The binder covers a mostly helical surface near the C-terminus of a GIY-YIG domain-containing protein, where nonpolar side chains lie among charged and polar ones. It is a 77-residue minibinder. All structures and binding outcomes here are computed, not measured.

Target: MHFVYIVRCADGTLYTGYALDPDERVKVHNSGRGAHYTAGRRPVCLVYSESFATKSAALRREHRLKRCTRAQKQALISTAGRD

Starting design: QNMARYPGLSKRMFRRLNKAADAAIELINDFGIESPRKVQRIFEGFFKAMAKEHGIKETPKKRNAYMAMAREKYAAR

Structure prediction before any mutation:
């Protein structure tokens, strides 16, 4: 499976990414070996993930998420995994 | 847009609430959100974001008008 995810950084900002394993990717971010953006804003925590059968579908969704405003991302986060 | 259903709202307030409802529907459609509970959370999030952006006091009258607009748009999609 291919995942699109959002992490919340220590400064409250949100970072959107793609991974085959979001939980492992978060560990990489928190080790400082992830993205430059997250390395300076550790610790980060996973707040949203969505799975896809293909990489192309996941990358299209990642692109769509990167165009979302913070308010739109927060709305999506509020629906994720909490019923 | 039926402004006559909401006679206690200014034109500016009606347009802001209606625009926020449109944006919520766009997100719901783009992300394939189908759960009524999740749809409701998105509606609420967009109302709060609009109120914060414009420095608007949240009142039951504004919230109820917004929710009616959003639910009507959702039903018509």
């Amino acid at each position: 499976m291919h995942f699109v995810y959002i992490v919340r950084c220590a400064d409250g900002t949100l970072y959107t990414g793609y991974a085959l394993d979001p939980d492992e990717r978060v560990k990489v971010h928190n080790s400082g070996r992830g993205a430059h953006y997250t390395a300076g804003r550790r610790p980060v925590c996973l707040v949203y993930s969505e799975s896809f059968a293909t990489k192309s579908a996941a990358l299209r969704r990642e692109h769509r998420l990167k165009r979302c405003t913070r308010a739109q991302k927060q709305a999506l986060i509020s629906t994720a995994g909490r019923d | 847009q039926n402004m006559a259903r909401y006679p206690g709202l200014s034109k500016r307030m009606f347009r802001r609430l209606n625009k926020a409802a449109d944006a919520a529907i766009e997100l719901i459609n783009d992300f394939g959100i189908e759960s009524p509970r999740k749809v409701q959370r998105i509606f609420e999030g967009f109302f709060k974001a609009m109120a914060k952006e414009h420095g608007i006091k949240e009142t039951p009258k504004k919230r109820n008008a917004y929710m009616a607009m959003a639910r009507e748009k959702y039903a018509a999609r």

On binder helix 1, Phe31 nestles among target Arg61, Arg64, Leu65, Cys68 and Leu76, while Asp30 makes a salt bridge with Arg64 and a backbone hydrogen bond to Arg61. On binder helix 2, Arg37 hydrogen-bonds to the backbone of target Asp83, Lys38 and Ile42 rest on target Thr79, and Phe46 lies against target Gln72 and Ala75.

The first mutant, D30Q with F31P and R37K, is predicted to grip the target less firmly than the starting design. It has no reliable bound position, so its contacts are unknown. Proline removes the Phe31 ring and may distort helix 1, though the other substitutions could also contribute.

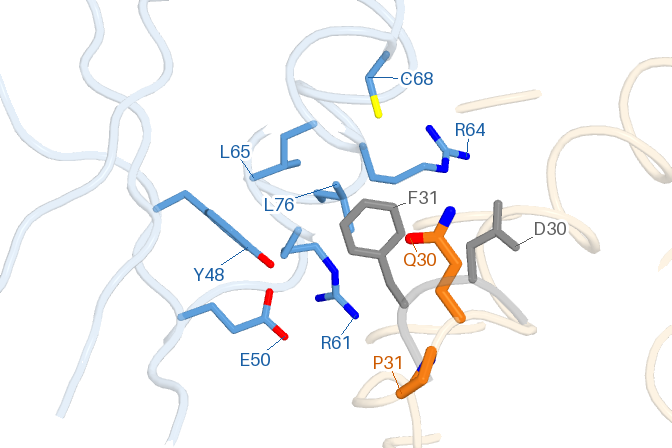
F31P and D30Q overlaid on the earlier pose near target Arg61, Arg64 and Leu65, with old side chains gray, new ones orange and target residues blue. Each close-up shows one of several predicted models, with close polar atoms joined by dashes; some don't hold up in repeat predictions, and the text doesn't count them.

The computed effect of L27Y, K38S and R41N is negative for binding. Binder Leu27 and Arg41 only graze the target beforehand, while Lys38 leans on target Thr79. Serine may be too short to do likewise, but the mutant's placement is uncertain.

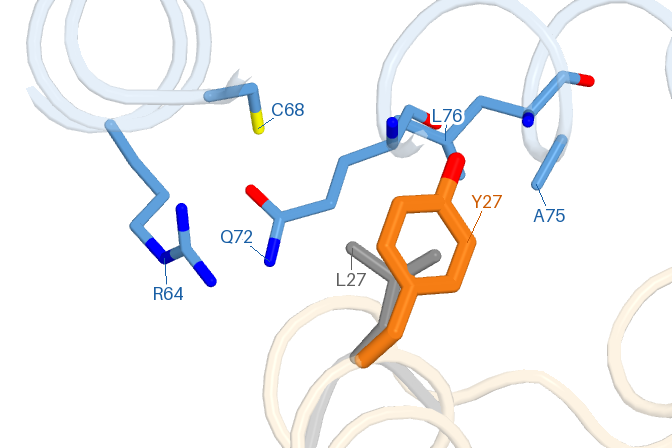
L27Y overlaid on the earlier pose near target Cys68, Gln72 and Leu76.

Against the starting design, R41Y with I42H is predicted to make a poorer binder. No dependable complex emerges. One possible cost is replacing binder Ile42, whose branched hydrocarbon meets target Thr79, with a polar ring.

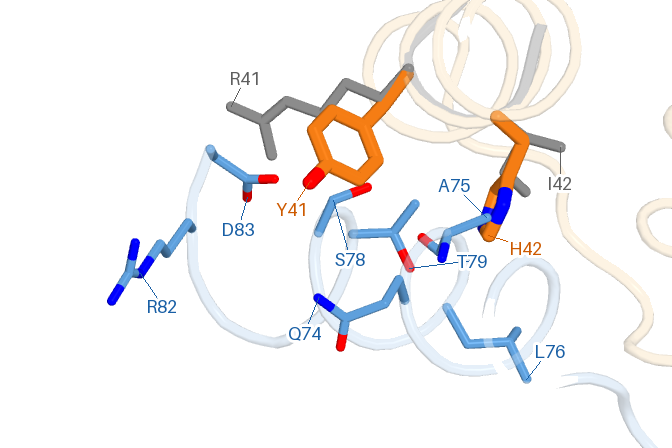
R41Y and I42H overlaid on the earlier pose near target Ala75, Ser78 and Thr79.

When F31Y and K38N are introduced, the modelled complex is weaker. Its geometry is unresolved. Tyrosine adds a hydroxyl that may lack a partner in the Phe31 pocket, and asparagine may fall short of target Thr79.

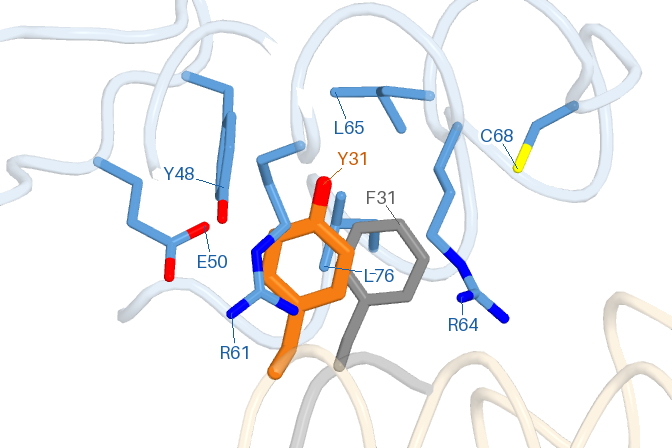
F31Y among target Arg61, Arg64, Leu65, Cys68 and Leu76.

The mutant carrying R37Y, K38T and I42T behaves as a compromised binder in the prediction. It replaces the side chains that hold target Asp83 and Thr79 and removes positive charge near the aspartate. With no trustworthy structure, no single cause stands out.

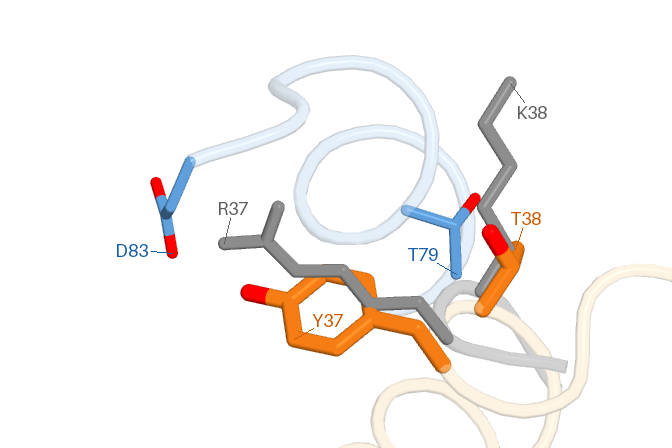
K38T and R37Y beside target Thr79 and Asp83.

K38V with I42E yields a binder expected to hold on less firmly than the starting design. Both original residues touch target Thr79, and the new contacts cannot be assigned. Putting a carboxylate at a packing position plausibly costs it favorable contact with water.

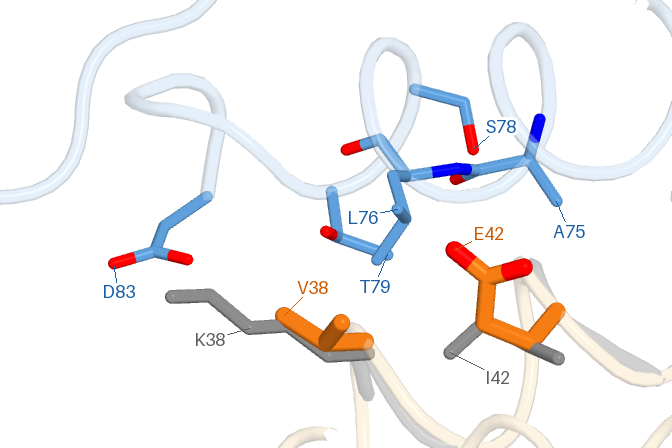
I42E and K38V overlaid on the earlier pose near target Thr79 and Asp83.

For F31Q with R41T, the computed outcome is unfavorable. The binder finds no convincing position, perhaps because flexible, polar glutamine cannot stand in for an aromatic ring against target Leu65 and Leu76.

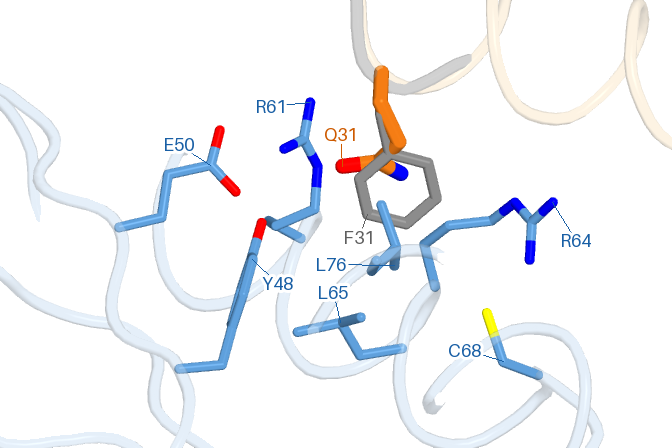
F31Q overlaid on the earlier pose near target Leu65, Cys68 and Leu76.

Together, G8A, F46H and K48E are predicted to make a far better binder. Binder His46 lies against target Ala71 and Gln72, where Phe46 meets Gln72 and Ala75. Helix 1 also engages more fully: its Ala23 backbone hydrogen-bonds to target Gln72, its Leu27 rests on that glutamine, and its Glu26 forms a salt bridge with target Arg64.

The smaller, more polar histidine may let both helices settle around Gln72. Binder Ala8, in a loop, and Glu48, on helix 2, make no lasting target contact but could act indirectly, so the credit cannot be divided. All three substitutions carry forward in the best design so far.

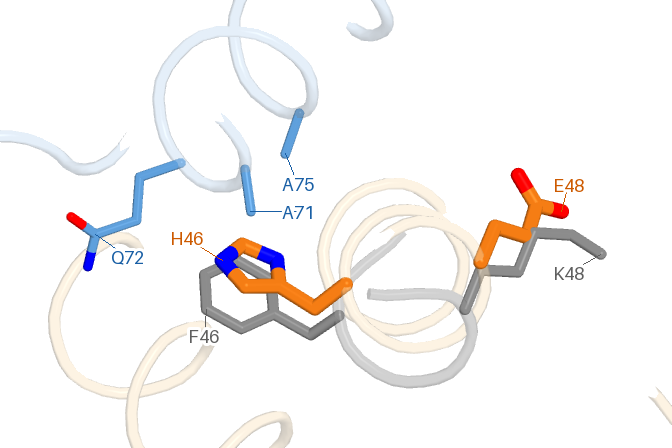
F46H and K48E, shown with target Ala71, Gln72 and Ala75.

When E26K and F31W are added to this design, the predicted complex is far weaker. Binder Glu26 pairs with target Arg64 and hydrogen-bonds to target Gln72; lysine would bring like charges together, while tryptophan may crowd the Phe31 pocket. No reliable structure confirms either idea.

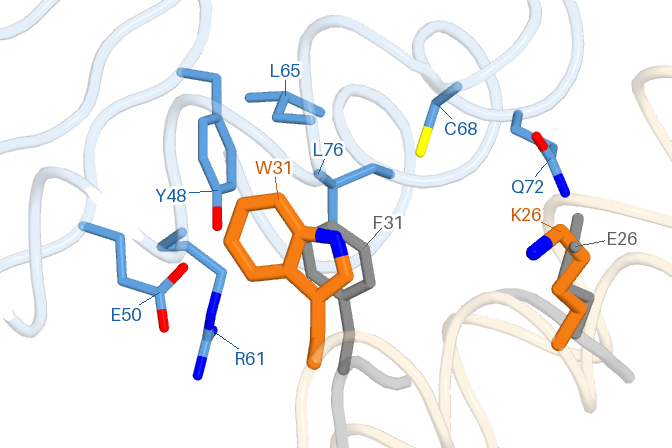
F31W and E26K near target Arg61, Leu65 and Gln72.

The mutant with E26D, F31A and R41E is modelled as a severely compromised binder. In the best design so far, Arg41 lies along target Ser78 and Thr79 and donates a hydrogen bond to the Ser78 backbone, which glutamate cannot do. Aspartate shortens the reach toward target Arg64, and alanine would leave the pocket mostly empty, although the new contacts are unknown.

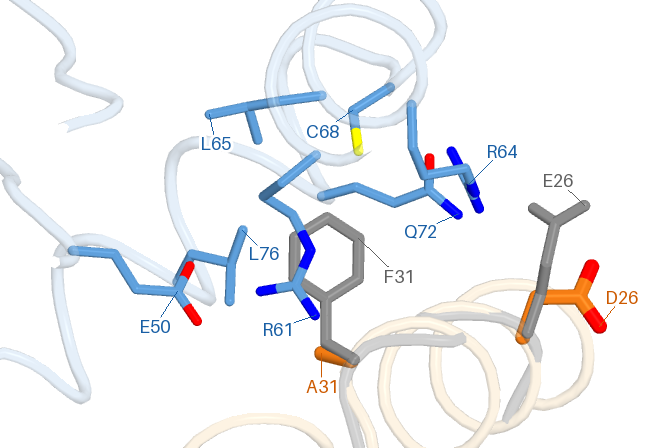
F31A and E26D overlaid on the earlier pose near target Arg64, Leu65 and Gln72.

R41M, H46Y and A49R yield a much looser predicted grip. There is no settled pose to inspect. On helix 2, binder His46 and Ala49 both touch target Ala71, where larger residues may not fit, and methionine lacks the hydrogen-bond donors of Arg41.

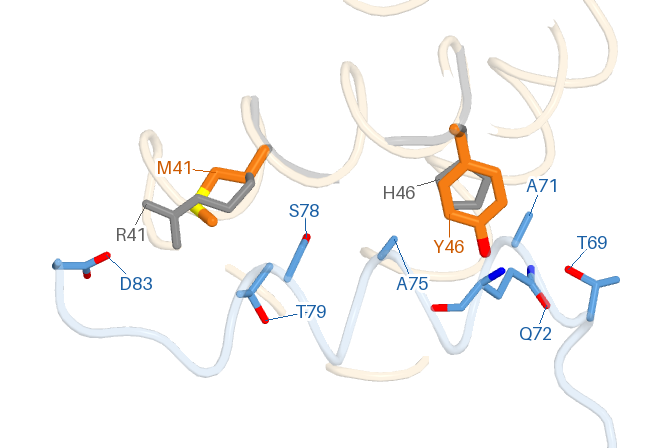
R41M and H46Y overlaid on the earlier pose near target Ala71, Gln72 and Ser78.

The computed effect of F31D, R41L and I42W is strongly negative. The bound arrangement is uncertain, but aspartate would put charge beside the pocket's leucines, leucine would forfeit the bond to target Ser78, and tryptophan may overfill the space against target Ala75 and Thr79.

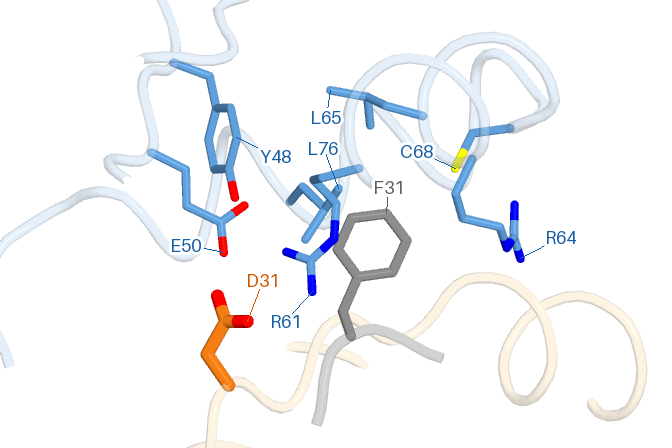
F31D overlaid on the earlier pose near target Arg61, Leu65 and Leu76.

Against the best design so far, E26H, F31E and I42S are predicted to leave a far poorer binder. It cannot be placed with confidence. The substitutions remove an acidic partner of target Arg64 and nonpolar surface from both helices. The arginines around the Phe31 pocket might seem to invite glutamate, but it does not rescue this combination.

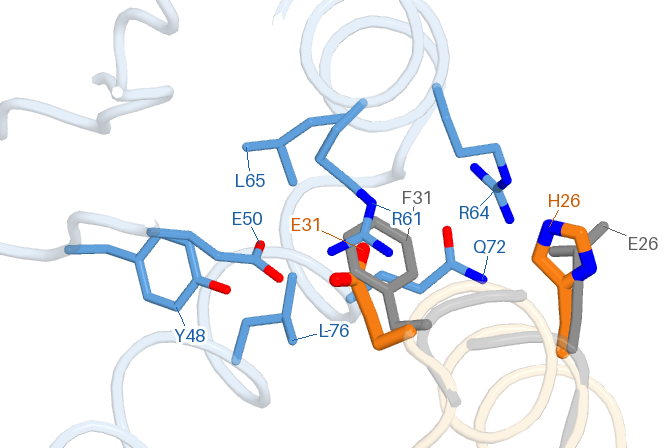
F31E and E26H overlaid on the earlier pose near target Arg61, Arg64 and Gln72.

With D30W and F31W, the modelled complex is much weaker. Binder Trp31 keeps the pocket contacts and adds a hydrogen bond to target Glu50, while Trp30 touches target Arg64 without the salt bridge. Across the interface, binder Arg41 loses its packing against target Ser78 and Thr79. Extra bulk on helix 1 may unseat helix 2, so a local gain need not help the whole.

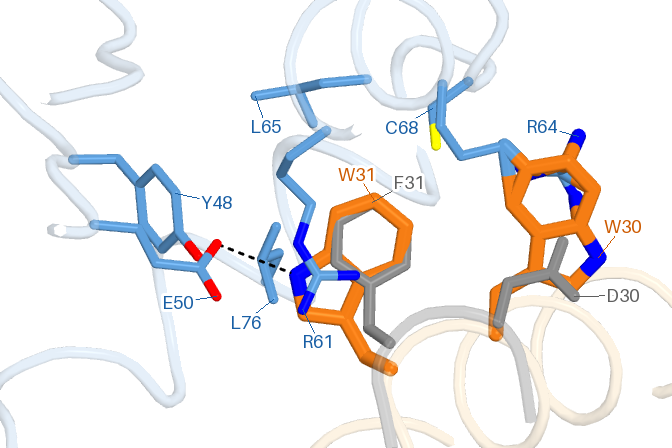
F31W and D30W near target Glu50, Arg61 and Arg64.

The mutant combining D30F and K38R comes out as a greatly weakened binder in the prediction. Beforehand, binder Asp30 pairs with target Arg64, and binder Lys38 touches target Thr79 and Asp83. Both replacements are bulkier, but without a credible pose the contacts do not explain the loss.

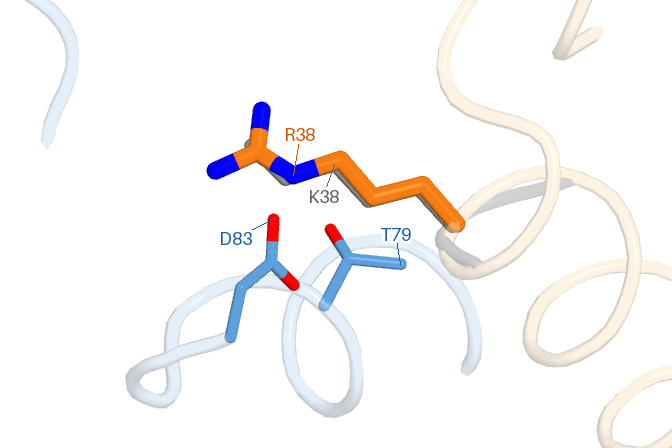
K38R overlaid on the earlier pose near target Thr79 and Asp83.

R41K, H46A and A51L give a binder predicted to grip less firmly. Binder Lys41 still reaches target Thr79 but loses Ser78, suggesting that charge alone does not replace arginine. Binder Ala46 gives up target Ala71 and Gln72 and merely brushes Ala75. Position 51, also on helix 2, has no persistent contact either way.

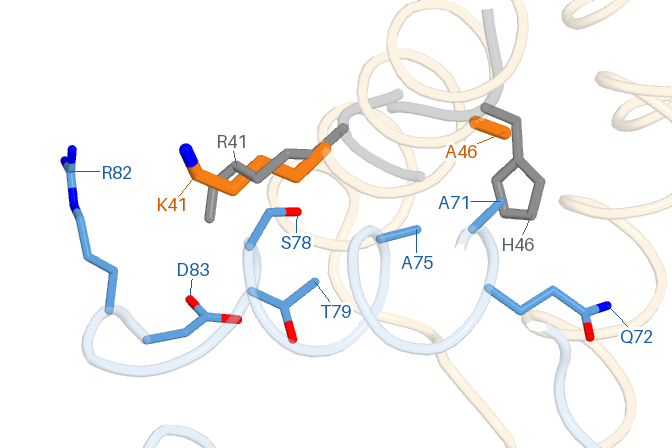
R41K and H46A near target Ala71, Gln72, Ser78 and Thr79.

For D30A with G45A, the computed outcome is positive for binding. Binder Ala45 gains a contact with target Ala75, and binder Arg41 now hydrogen-bonds to the side chain of target Ser78 instead of its backbone. Binder Ala30 only skims target Arg64, so the old salt bridge appears dispensable here. Alanine also favors helices more than glycine or aspartate does, so either substitution may help. Both join the best design so far.

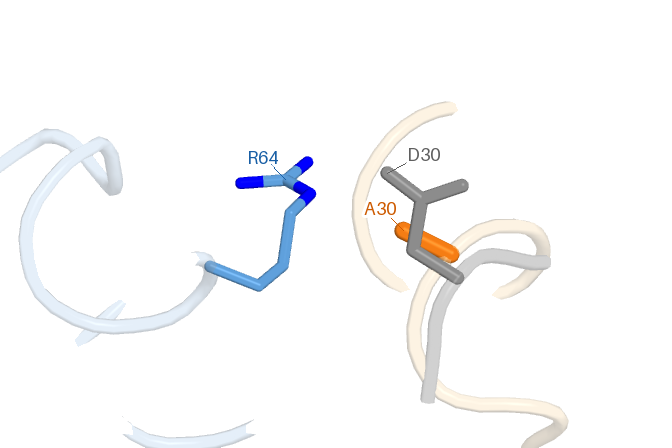
D30A beside target Arg64.

When A23G and S35P are introduced, predicted binding is about the same. Binder Gly23 keeps the hydrogen bond to target Gln72, which needs only backbone, and loop position 35 still makes no steady contact. Binder His46 and Ala49 gain contacts with target Ala75 and Gln74, respectively, while binder Lys38 leaves target Thr79 and binder Arg41 leaves target Ser78. These shifts may cancel out, and neither substitution is kept.

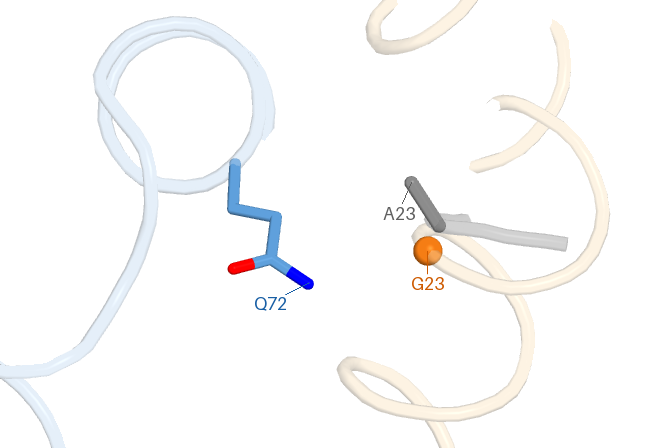
A23G beside target Gln72.

The best design overall carries G8A, D30A, G45A, F46H and K48E. It is predicted to bind far better than the starting design, with a confidently modelled interface.

Final design: QNMARYPALSKRMFRRLNKAADAAIELINAFGIESPRKVQRIFEAHFEAMAKEHGIKETPKKRNAYMAMAREKYAAR

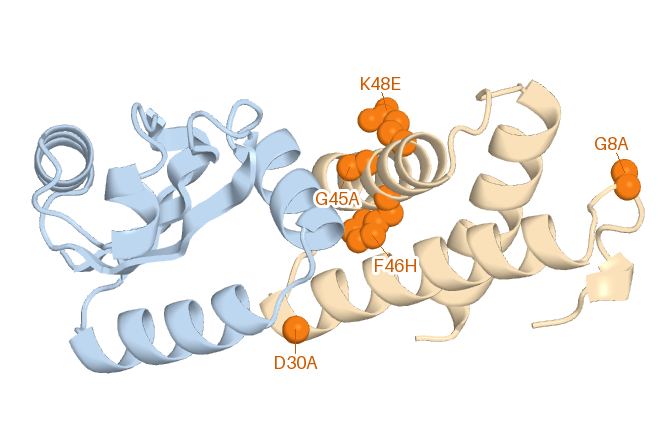
The whole final complex, with the target pale blue, the binder pale orange and side chains that differ from the start as orange spheres.

On binder helix 1, the predictions favor phenylalanine at position 31, filling the pocket formed by target Arg61, Arg64, Leu65, Cys68 and Leu76. Every mutant that replaces it fares worse, though each has other substitutions too. They also favor surrounding target Gln72, with hydrogen bonds from binder Glu26 and the Ala23 backbone, and packing from Leu27 and a compact, polar His46.

Along binder helix 2, the preferred pattern is Lys38 reaching target Thr79 and pairing with Asp83, Arg41 hydrogen-bonding to target Ser78, and nonpolar Ile42 against target Ala75 and Thr79. Alanines at binder positions 45 and 49 fit against target Ala75 and Ala71, and alanine suffices at binder position 30. The computed results argue against combinations that put charged or polar groups at 31 or 42, reverse the charge at 26 or 41, or add bulk at 30, 31 or 49.